# Nanobody variants against demethylmenaquinone methyltransferase

Target, demethylmenaquinone methyltransferase: MKLHDRLFQATGMPDKSWWHALWPDPDGIVGELRIESGMTVVDLGCGDGYFTAAIARRLGPGRVIGLDLDPAMLEQAKAACDGNSNCDWLLGDAMELSRLIDSPVDYVWMANTFHGVPDKTALSKEVAAVLLPAARFAIVNWYPITREETLVLGQPRGPRTELRMSTEDTRAVVEPAGFRLERLVELPPYHYGAIFEKT

Starting nanobody, numbered sequentially rather than by an antibody scheme: QVQLVESGGGLVQAGGSLRLSCAASGSTSNVVTKGWYRQAPGKQRELVATINKQGEIYYADSVKGRFTISRDNAKNTVYLQMNSLKPEDTAVYYCRHLLIYNPQVYYYWGQGTQVTVSS

Computed backbone of the complex, before any changes:
Amino acid sequence: MKLHDRLFQATGMPDKSWWHALWPDPDGIVGELRIESGMTVVDLGCGDGYFTAAIARRLGPGRVIGLDLDPAMLEQAKAACDGNSNCDWLLGDAMELSRLIDSPVDYVWMANTFHGVPDKTALSKEVAAVLLPAARFAIVNWYPITREETLVLGQPRGPRTELRMSTEDTRAVVEPAGFRLERLVELPPYHYGAIFEKT
Amino acid sequence: QVQLVESGGGLVQAGGSLRLSCAASGSTSNVVTKGWYRQAPGKQRELVATINKQGEIYYADSVKGRFTISRDNAKNTVYLQMNSLKPEDTAVYYCRHLLIYNPQVYYYWGQGTQVTVSS
């Protein structure tokens, strides 16, 4: 099995410009998903740090831990977060999250990578293992819209249609891992945020 | 609810042109993408062209350069100008609107209009 067939490389971010066209205000999106000042947050599959930087700005005295399997992505994420002193970085596989995080955290954030996870419930159990009681797991996912209909800068973007998940599909694989769906948030034009609470 | 009514289909000789119209009624504020699809006998329904809220357009490779999607937001109408028609363009053409009402995605389809291109 080649490295690029692993979970996070299949969902990597090849072109930064269309993320910024899709969501010019990442701080607003982070705010919609109930990240609060003072929290310790894991950005699981952080990619180039697009959301990592916005999370860091919101946390004040809190901290964000950016985790990605790809060292080139982490270098970009570090650059994106330059000027924020509250970012930590882990190179690792999200499926080993409970071995990588020593102290429980307040919040796990996973944007645009969950759809590509082969065993989504197993990943969610790793997330539960690192969360404090009643803490949150948030997933930003594409609505189950065909790829040809999710245009950004005039081109179809995002994962193949068959990898896309309804909110019900996401709920069905996460809740068995010890979560309860707390809130669903629309993130225009093509995404939702699902906030789960650890039970 | 959104209701979609297509018009403009018919019989045309190869090399000819047709213009399809899709008039929408009902609440359209949550429409994300409008599109044209077609289904030839014995084949699966396929995307022809889409236009999103921002006006970005996508065409299937088989129709690029020959078909043009456009819209008139004041009339709640989307159009498909079909030029240089070929027999393989023969199909029922469907208008579709894609809507998001959090947390659900909805697809509304027209009844379809037949396009027949004779050689």
């Amino acid at each position: 099995m080649k490295l690029h067939d692993r979970l996070f490389q299949a969902t990597g971010m090849p072109d930064k410009s269309w993320w910024h066209a899709l969501w010019p205000d990442p701080d607003g999106i982070v705010g919609e998903l109930r990240i609060e000042s003072g929290m310790t947050v894991v950005d699981l599959g952080c990619g180039d740090g697009y959301f990592t930087a916005a999370i860091a700005r919101r946390l004040g005295p809190g901290r964000v831990i950016g985790l990605d399997l790809d060292p080139a992505m982490l270098e970009q994420a570090k650059a994106a977060c330059d000027g924020n002193s509250n970012c930590d970085w882990l190179l690792g596989d999200a499926m080993e999250l409970s071995r990588l995080i020593d102290s429980p955290v307040d919040y796990v954030w996973m944007a645009n990578t969950f759809h590509g996870v082969p065993d989504k419930t197993a990943l969610s159990k790793e997330v539960a293992a690192v969360l404090l009681p009643a803490a949150r797991f948030a997933i930003v996912n594409w609505y189950p819209i065909t790829r040809e209909e999710t245009l950004v800068l005039g081109q179809p973007r995002g994962p193949r249609t068959e990898l896309r998940m309804s909110t019900e599909d996401t709920r069905a694989v996460v809740e068995p891992a010890g979560f309860r769906l707390e809130r669903l948030v629309e993130l225009p034009p093509y995404h939702y945020g699902a906030i789960f609470e650890k039970t | 609810q959104v209701q979609l009514v297509e018009s403009g289909g018919g019989l045309v000789q190869a090399g000819g042109s047709l213009r399809l119209s899709c008039a929408a009624s009902g609440s359209t504020s949550n429409v994300v993408t409008k599109g044209w699809y077609r289904q030839a006998p014995g084949k699966q329904r396929e995307l022809v062209a889409t236009i999103n809220k921002q006006g970005e357009i996508y065409y299937a490779d088989s129709v690029k350069g020959r078909f043009t999607i456009s819209r008139d937001n004041a009339k709640n109408t989307v159009y498909l100008q079909m030029n240089s028609l070929k027999p393989e363009d023969t199909a029922v053409y469907y208008c579709r609107h894609l809507l998001i009402y959090n947390p659900q995605v909805y697809y509304y389809w027209g009844q379809g209009t037949q396009v027949t291109v004779s050689s």

All structures and binding effects described here were computed, and none was measured.

## 1. Ile57Leu

The starting nanobody served as the first reference, the best design so far. Its Ile57, in CDR2, only grazed target Leu151 and Gly154. The Ile57Leu variant was predicted to bind about as well as the reference, which was kept. Leucine grazed the same residues, consistent with a conservative replacement at the interface's edge.

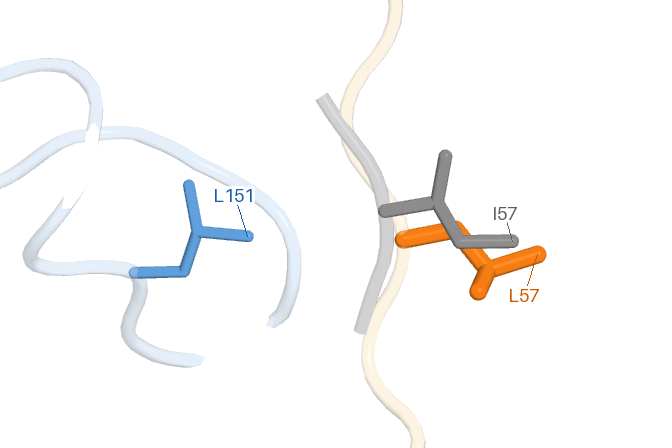
Ile57Leu beside target Leu151, with the old side chain gray, the new one orange and target residues blue. In every panel, a dashed line is a polar contact in that particular model; a bond that most other predictions lack is treated as absent in the text.

## 2. Asn52Asp and Ile57Leu

Binder Asn52, in CDR2, hydrogen-bonded to target Tyr190, while Ile57 was peripheral. Following both replacements, the complex showed severely impaired predicted binding and could not be modelled reliably. Since Ile57Leu alone was neutral, Asn52Asp was the likely cause: aspartate cannot donate a hydrogen bond and adds negative charge near an acidic surface.

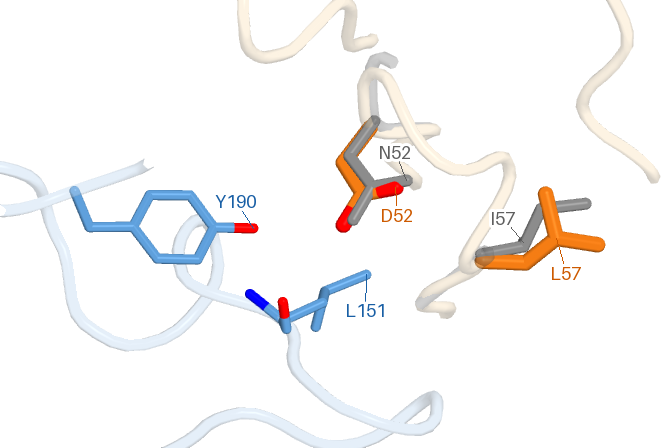
Asn52Asp and Ile57Leu laid onto the reference pose, with target Leu151 and Tyr190.

## 3. Ile57Thr and Val105Trp

Ile57Thr was next paired with Val105Trp in CDR3, where the binder's valine lay against target Tyr143, Pro144 and Ile145. Predicted binding deteriorated sharply, and no dependable pose emerged. Tryptophan may have been too bulky for that patch, although neither replacement was tested alone.

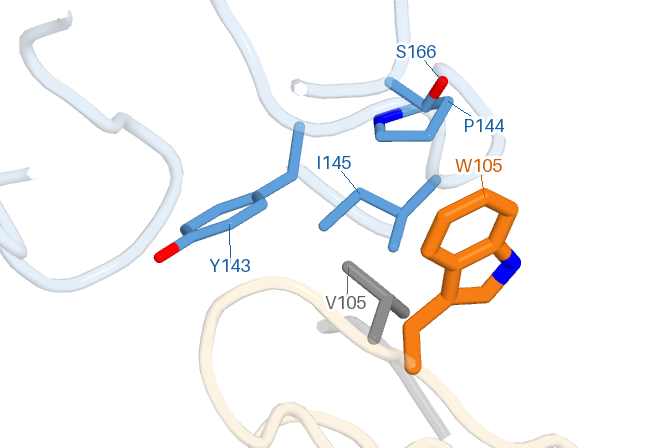
Val105Trp with target Tyr143, Pro144, Ile145 and Ser166.

## 4. Ile100Tyr and Asn102Arg

In CDR3, binder Ile100 rested on target Tyr143, Ile145 and Glu186. Binder Asn102 touched Glu186 and hydrogen-bonded to Tyr143 and the Leu184 backbone. The nanobody bearing both replacements was expected to stick far worse than the reference. Its placement was uncertain; either larger side chain could have crowded the loop.

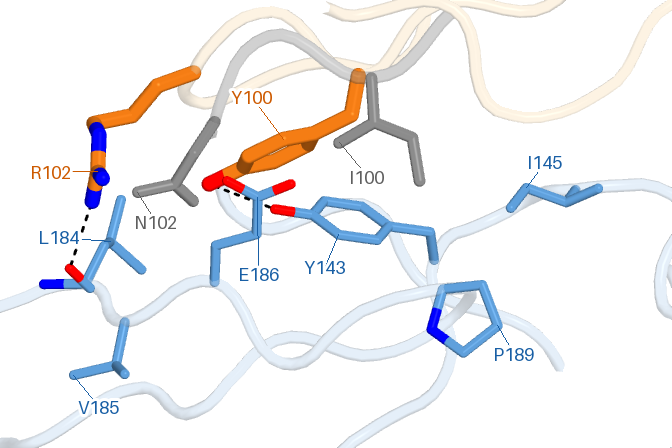
Ile100Tyr and Asn102Arg with target Tyr143, Ile145, Leu184 and Glu186.

## 5. Glu56Arg

Binder Glu56, in CDR2, lay against target Val152 and Leu153 and hydrogen-bonded to the backbone of Leu153 and Gly154. The Glu56Arg variant was predicted to bind much less avidly than the reference, with no trustworthy pose. A carboxylate can accept hydrogen bonds from backbone NH groups, a role arginine probably could not fill.

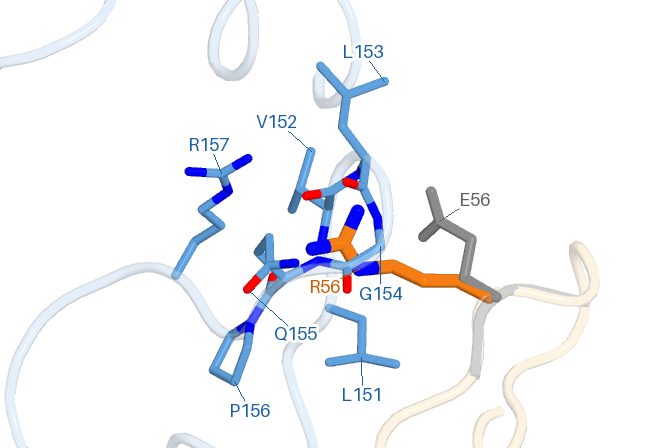
Glu56Arg laid onto the reference pose, beside the target loop from Leu151 to Arg157.

## 6. Thr33Glu and Gln104Trp

Binder Thr33, in CDR1, sat against target Glu149, while Gln104 in CDR3 brushed target Thr167 and Glu168. Following these replacements, computed binding was greatly impaired and the arrangement was unresolved. Repulsion between the new glutamate and Glu149 was plausible, but the bulk of tryptophan could also have contributed.

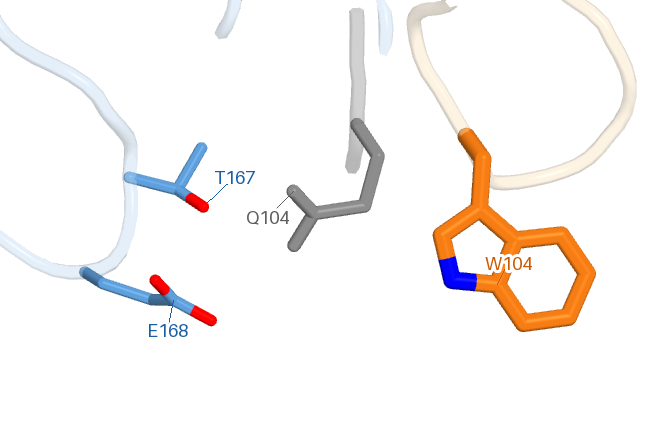
Gln104Trp laid onto the reference pose, with target Thr167 and Glu168.

## 7. Tyr58Gln

Binder Tyr58, in CDR2, spanned target Glu148, Leu151 and Pro156. Predicted binding deteriorated after Tyr58Gln, and the complex could not be placed with confidence. Flexible, polar glutamine presumably lacked the broad face that an aromatic ring offers leucine and proline.

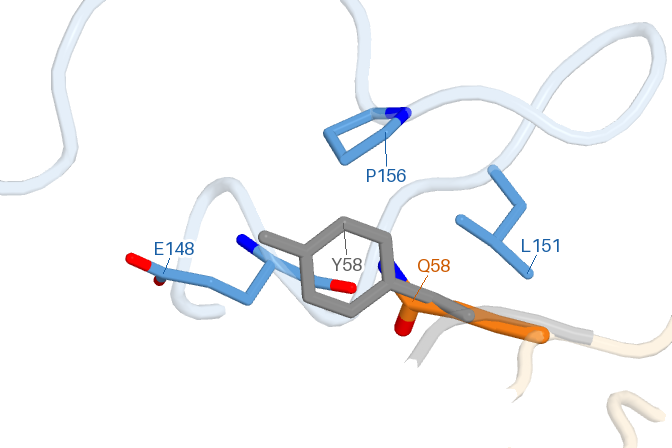
Tyr58Gln with target Glu148, Leu151 and Pro156.

## 8. Tyr107His

Binder Tyr107, in CDR3, hydrogen-bonded to the backbone of target Pro144. The nanobody bearing Tyr107His was expected to stick worse than the reference, and its pose was unreliable. Histidine can donate a hydrogen bond, but may have been too short to reach the proline's carbonyl.

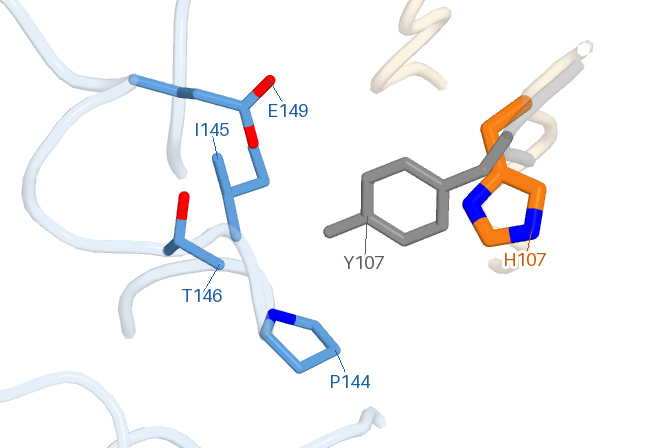
Tyr107His laid onto the reference pose, with target Pro144, Ile145, Thr146 and Glu149.

## 9. Asn102Val

This replacement changed only binder Asn102, the hydrogen-bond partner of target Tyr143 and Leu184. The variant was predicted to bind less avidly than the reference and had no well-defined pose. Valine cannot make side-chain hydrogen bonds, and its branching may have altered the CDR3 turn.

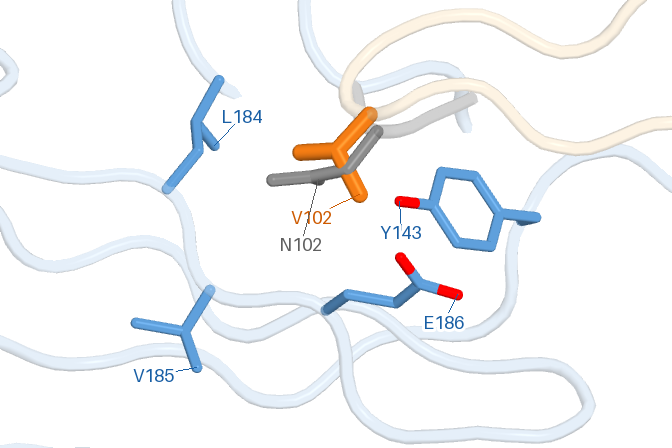
Asn102Val with target Tyr143, Leu184, Val185 and Glu186.

## 10. Thr50Phe and Tyr107Ser

Binder Thr50, in CDR2, lightly touched target Glu148, Glu149 and Leu151, and Tyr107 bonded to target Pro144. Following both replacements, predicted binding was heavily impaired, leaving the geometry uncertain. Serine, like histidine, probably fell short of Pro144, and phenylalanine may have crowded the glutamates; their effects could not be separated.

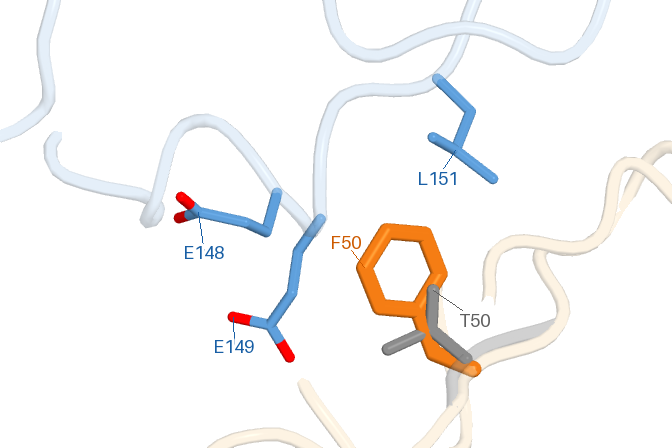
Thr50Phe laid onto the reference pose, with target Glu148, Glu149 and Leu151.

## 11. Glu56Ile and Ile57Lys

These replacements changed binder Glu56, which held the backbone of target Leu153 and Gly154, and its peripheral neighbour Ile57. Computed binding deteriorated greatly, without a credible pose. Loss of the carboxylate would fit the Glu56Arg result, though lysine may have shared responsibility.

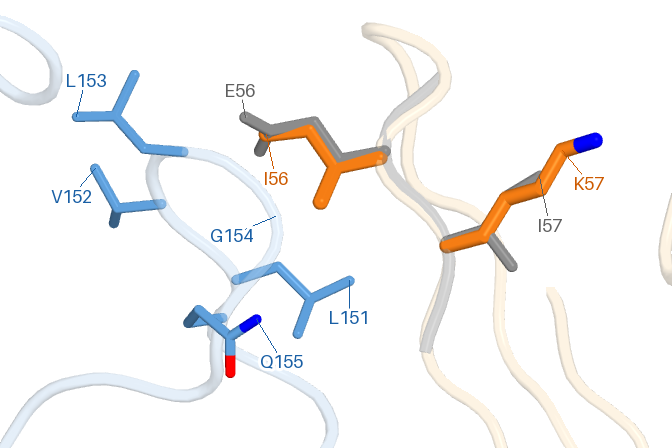
Glu56Ile and Ile57Lys laid onto the reference pose, beside target Leu151 to Gln155.

## 12. Thr33Ile

Binder Thr33, lying against target Glu149, was now replaced alone. The nanobody bearing Thr33Ile was predicted to stick far better than the reference and became the new reference.

Isoleucine still rested on Glu149. Elsewhere, binder Pro103 gained contact with target Val185 and Glu186, binder Val32 left target Tyr190, and binder Asn102 lost its hydrogen bonds to target Tyr143 and Leu184. Isoleucine keeps threonine's branched shape while adding nonpolar surface, which may have fitted the glutamate's hydrocarbon stem better. The contacts alone did not explain so large a gain.

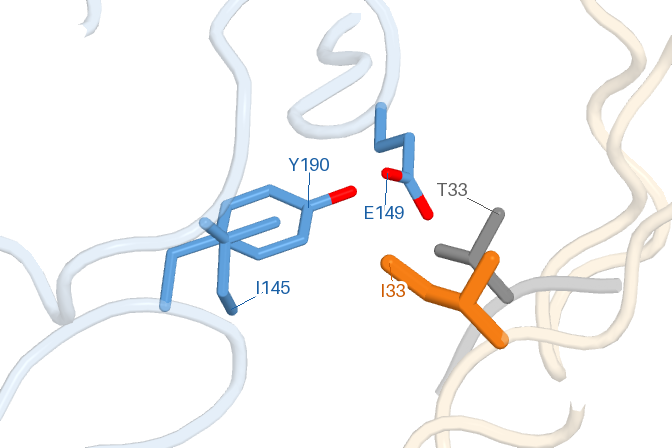
Thr33Ile with target Ile145, Glu149 and Tyr190.

## 13. Ile57Leu and Pro103Ala

In the Ile33 reference, binder Ile57 grazed target Leu151, and Pro103 in CDR3 lay on target Leu184, Val185 and Glu186. The variant with both replacements was predicted to bind more avidly and became the reference.

Leu57 remained peripheral. Ala103 kept the Leu184 contact, and the backbones of both Ala103 and binder Asn102 now hydrogen-bonded to target Glu186. Replacing proline supplies a backbone NH and relaxes the loop, which could explain these bonds. Ile57Leu had been neutral earlier, pointing toward alanine, but neither was tested alone in this background.

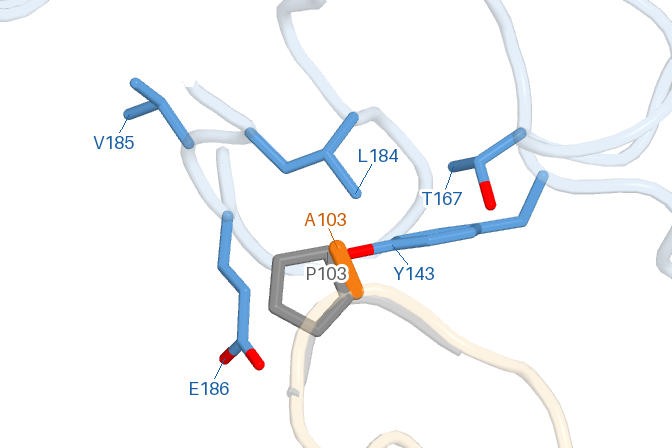
Pro103Ala with target Tyr143, Thr167, Leu184, Val185 and Glu186.

## 14. Ala103Pro and Gln104Ser

Binder Ala103 touched target Leu184 and bonded to Glu186, while Gln104 by now hydrogen-bonded to target Thr167. Following both replacements, the complex showed greatly impaired predicted binding.

Pro103 lay against Thr167 and Leu184, bonding to Thr167 through its backbone instead of Glu186. Ser104 made no lasting contact. Binder Asn102 regained its bond to the Leu184 backbone and touched Leu184 and Glu186. These gains apparently did not offset the missing backbone NH and the shorter side chain, whose separate costs remained unknown.

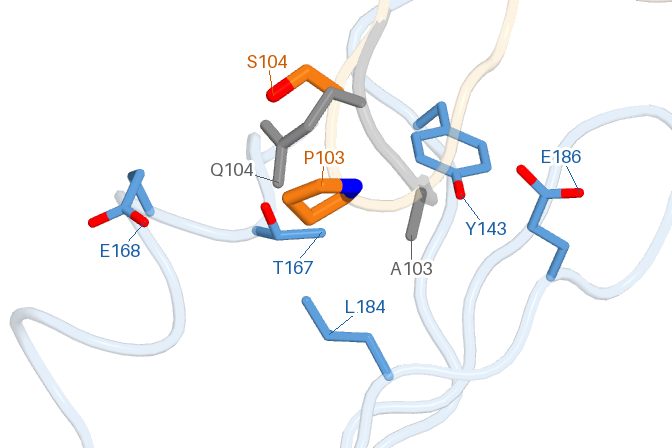
Ala103Pro and Gln104Ser with target Thr167, Glu168, Leu184 and Glu186.

## 15. Ile33Tyr

Binder Ile33 rested on target Glu149. After Ile33Tyr, predicted binding deteriorated sharply and no reliable complex was obtained. The ring was probably too large for a site that accommodated threonine and favored isoleucine.

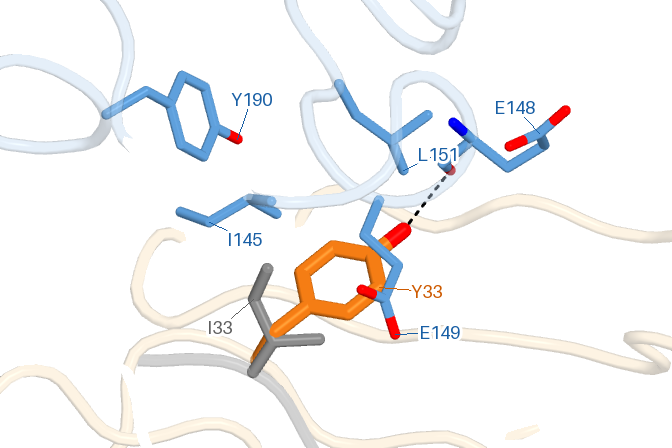
Ile33Tyr with target Ile145, Glu148, Glu149, Leu151 and Tyr190.

## 16. Val105Leu

In the reference, binder Val105 touched target Tyr143. The nanobody bearing Val105Leu was expected to stick about as well as the reference, so valine was kept. Leucine shifted onto target Pro144 and Ile145, and the backbone of binder Ala103 gained a hydrogen bond to Tyr143. The replacement seemingly traded one nonpolar contact patch for a comparable one.

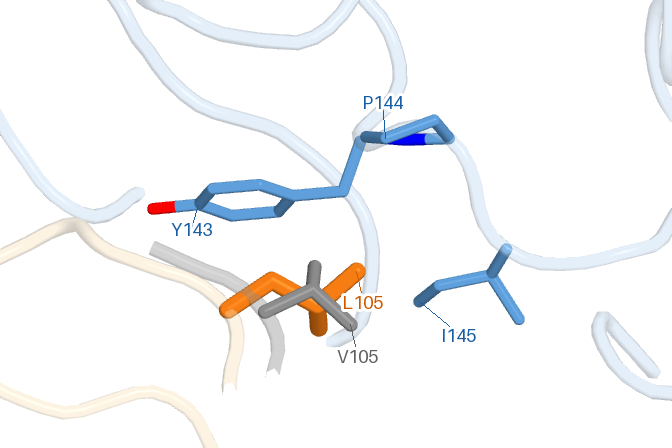
Val105Leu with target Tyr143, Pro144 and Ile145.

## The final design

The best design was variant 13, carrying Thr33Ile, Ile57Leu and Pro103Ala. It was predicted to bind far better than the starting nanobody, with a confidently modelled interface.

Final sequence: QVQLVESGGGLVQAGGSLRLSCAASGSTSNVVIKGWYRQAPGKQRELVATINKQGELYYADSVKGRFTISRDNAKNTVYLQMNSLKPEDTAVYYCRHLLIYNAQVYYYWGQGTQVTVSS

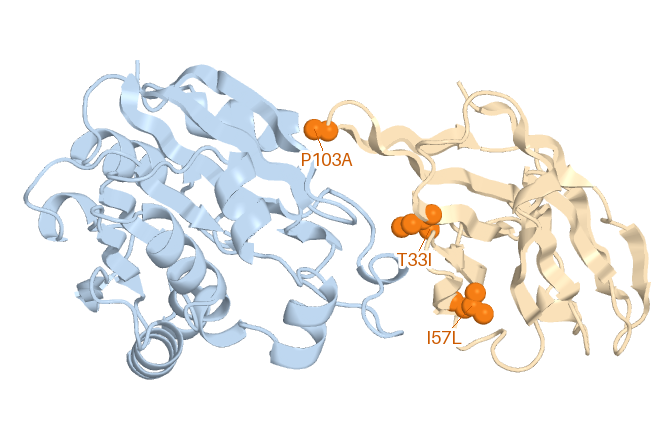
The final complex, with the target pale blue, the binder pale orange and side chains that differ from the start as orange spheres.

## What the predictions favor

Around target Glu149, the predictions favored a medium-sized, branched, nonpolar residue at binder position 33. Binder Thr50 also touched this glutamate, while framework Tyr37 hydrogen-bonded to it and CDR3 Arg96 formed a salt bridge; those last two were never varied.

Along the target's Leu151–Pro156 loop, they favored a carboxylate at binder position 56 for backbone hydrogen bonds and an aromatic ring at 58. Position 57 accepted isoleucine or leucine.

Against target Tyr143–Ile145, the favored design used aliphatic binder residues Leu98, Ile100 and Val105, with leucine equally acceptable at 105, and Tyr107 to reach the Pro144 backbone. Near target Leu184, Glu186 and Thr167, it used Asn102, a small residue with a free backbone NH at 103, and a glutamine at 104 long enough to reach the threonine.

The predictions argued against tyrosine at binder position 33, aspartate at 52, arginine at 56, glutamine at 58, valine at 102 and histidine at 107. Glutamate at 33 and large aromatics at 50, 100, 104 and 105 also warrant caution, although each was tried only alongside another replacement.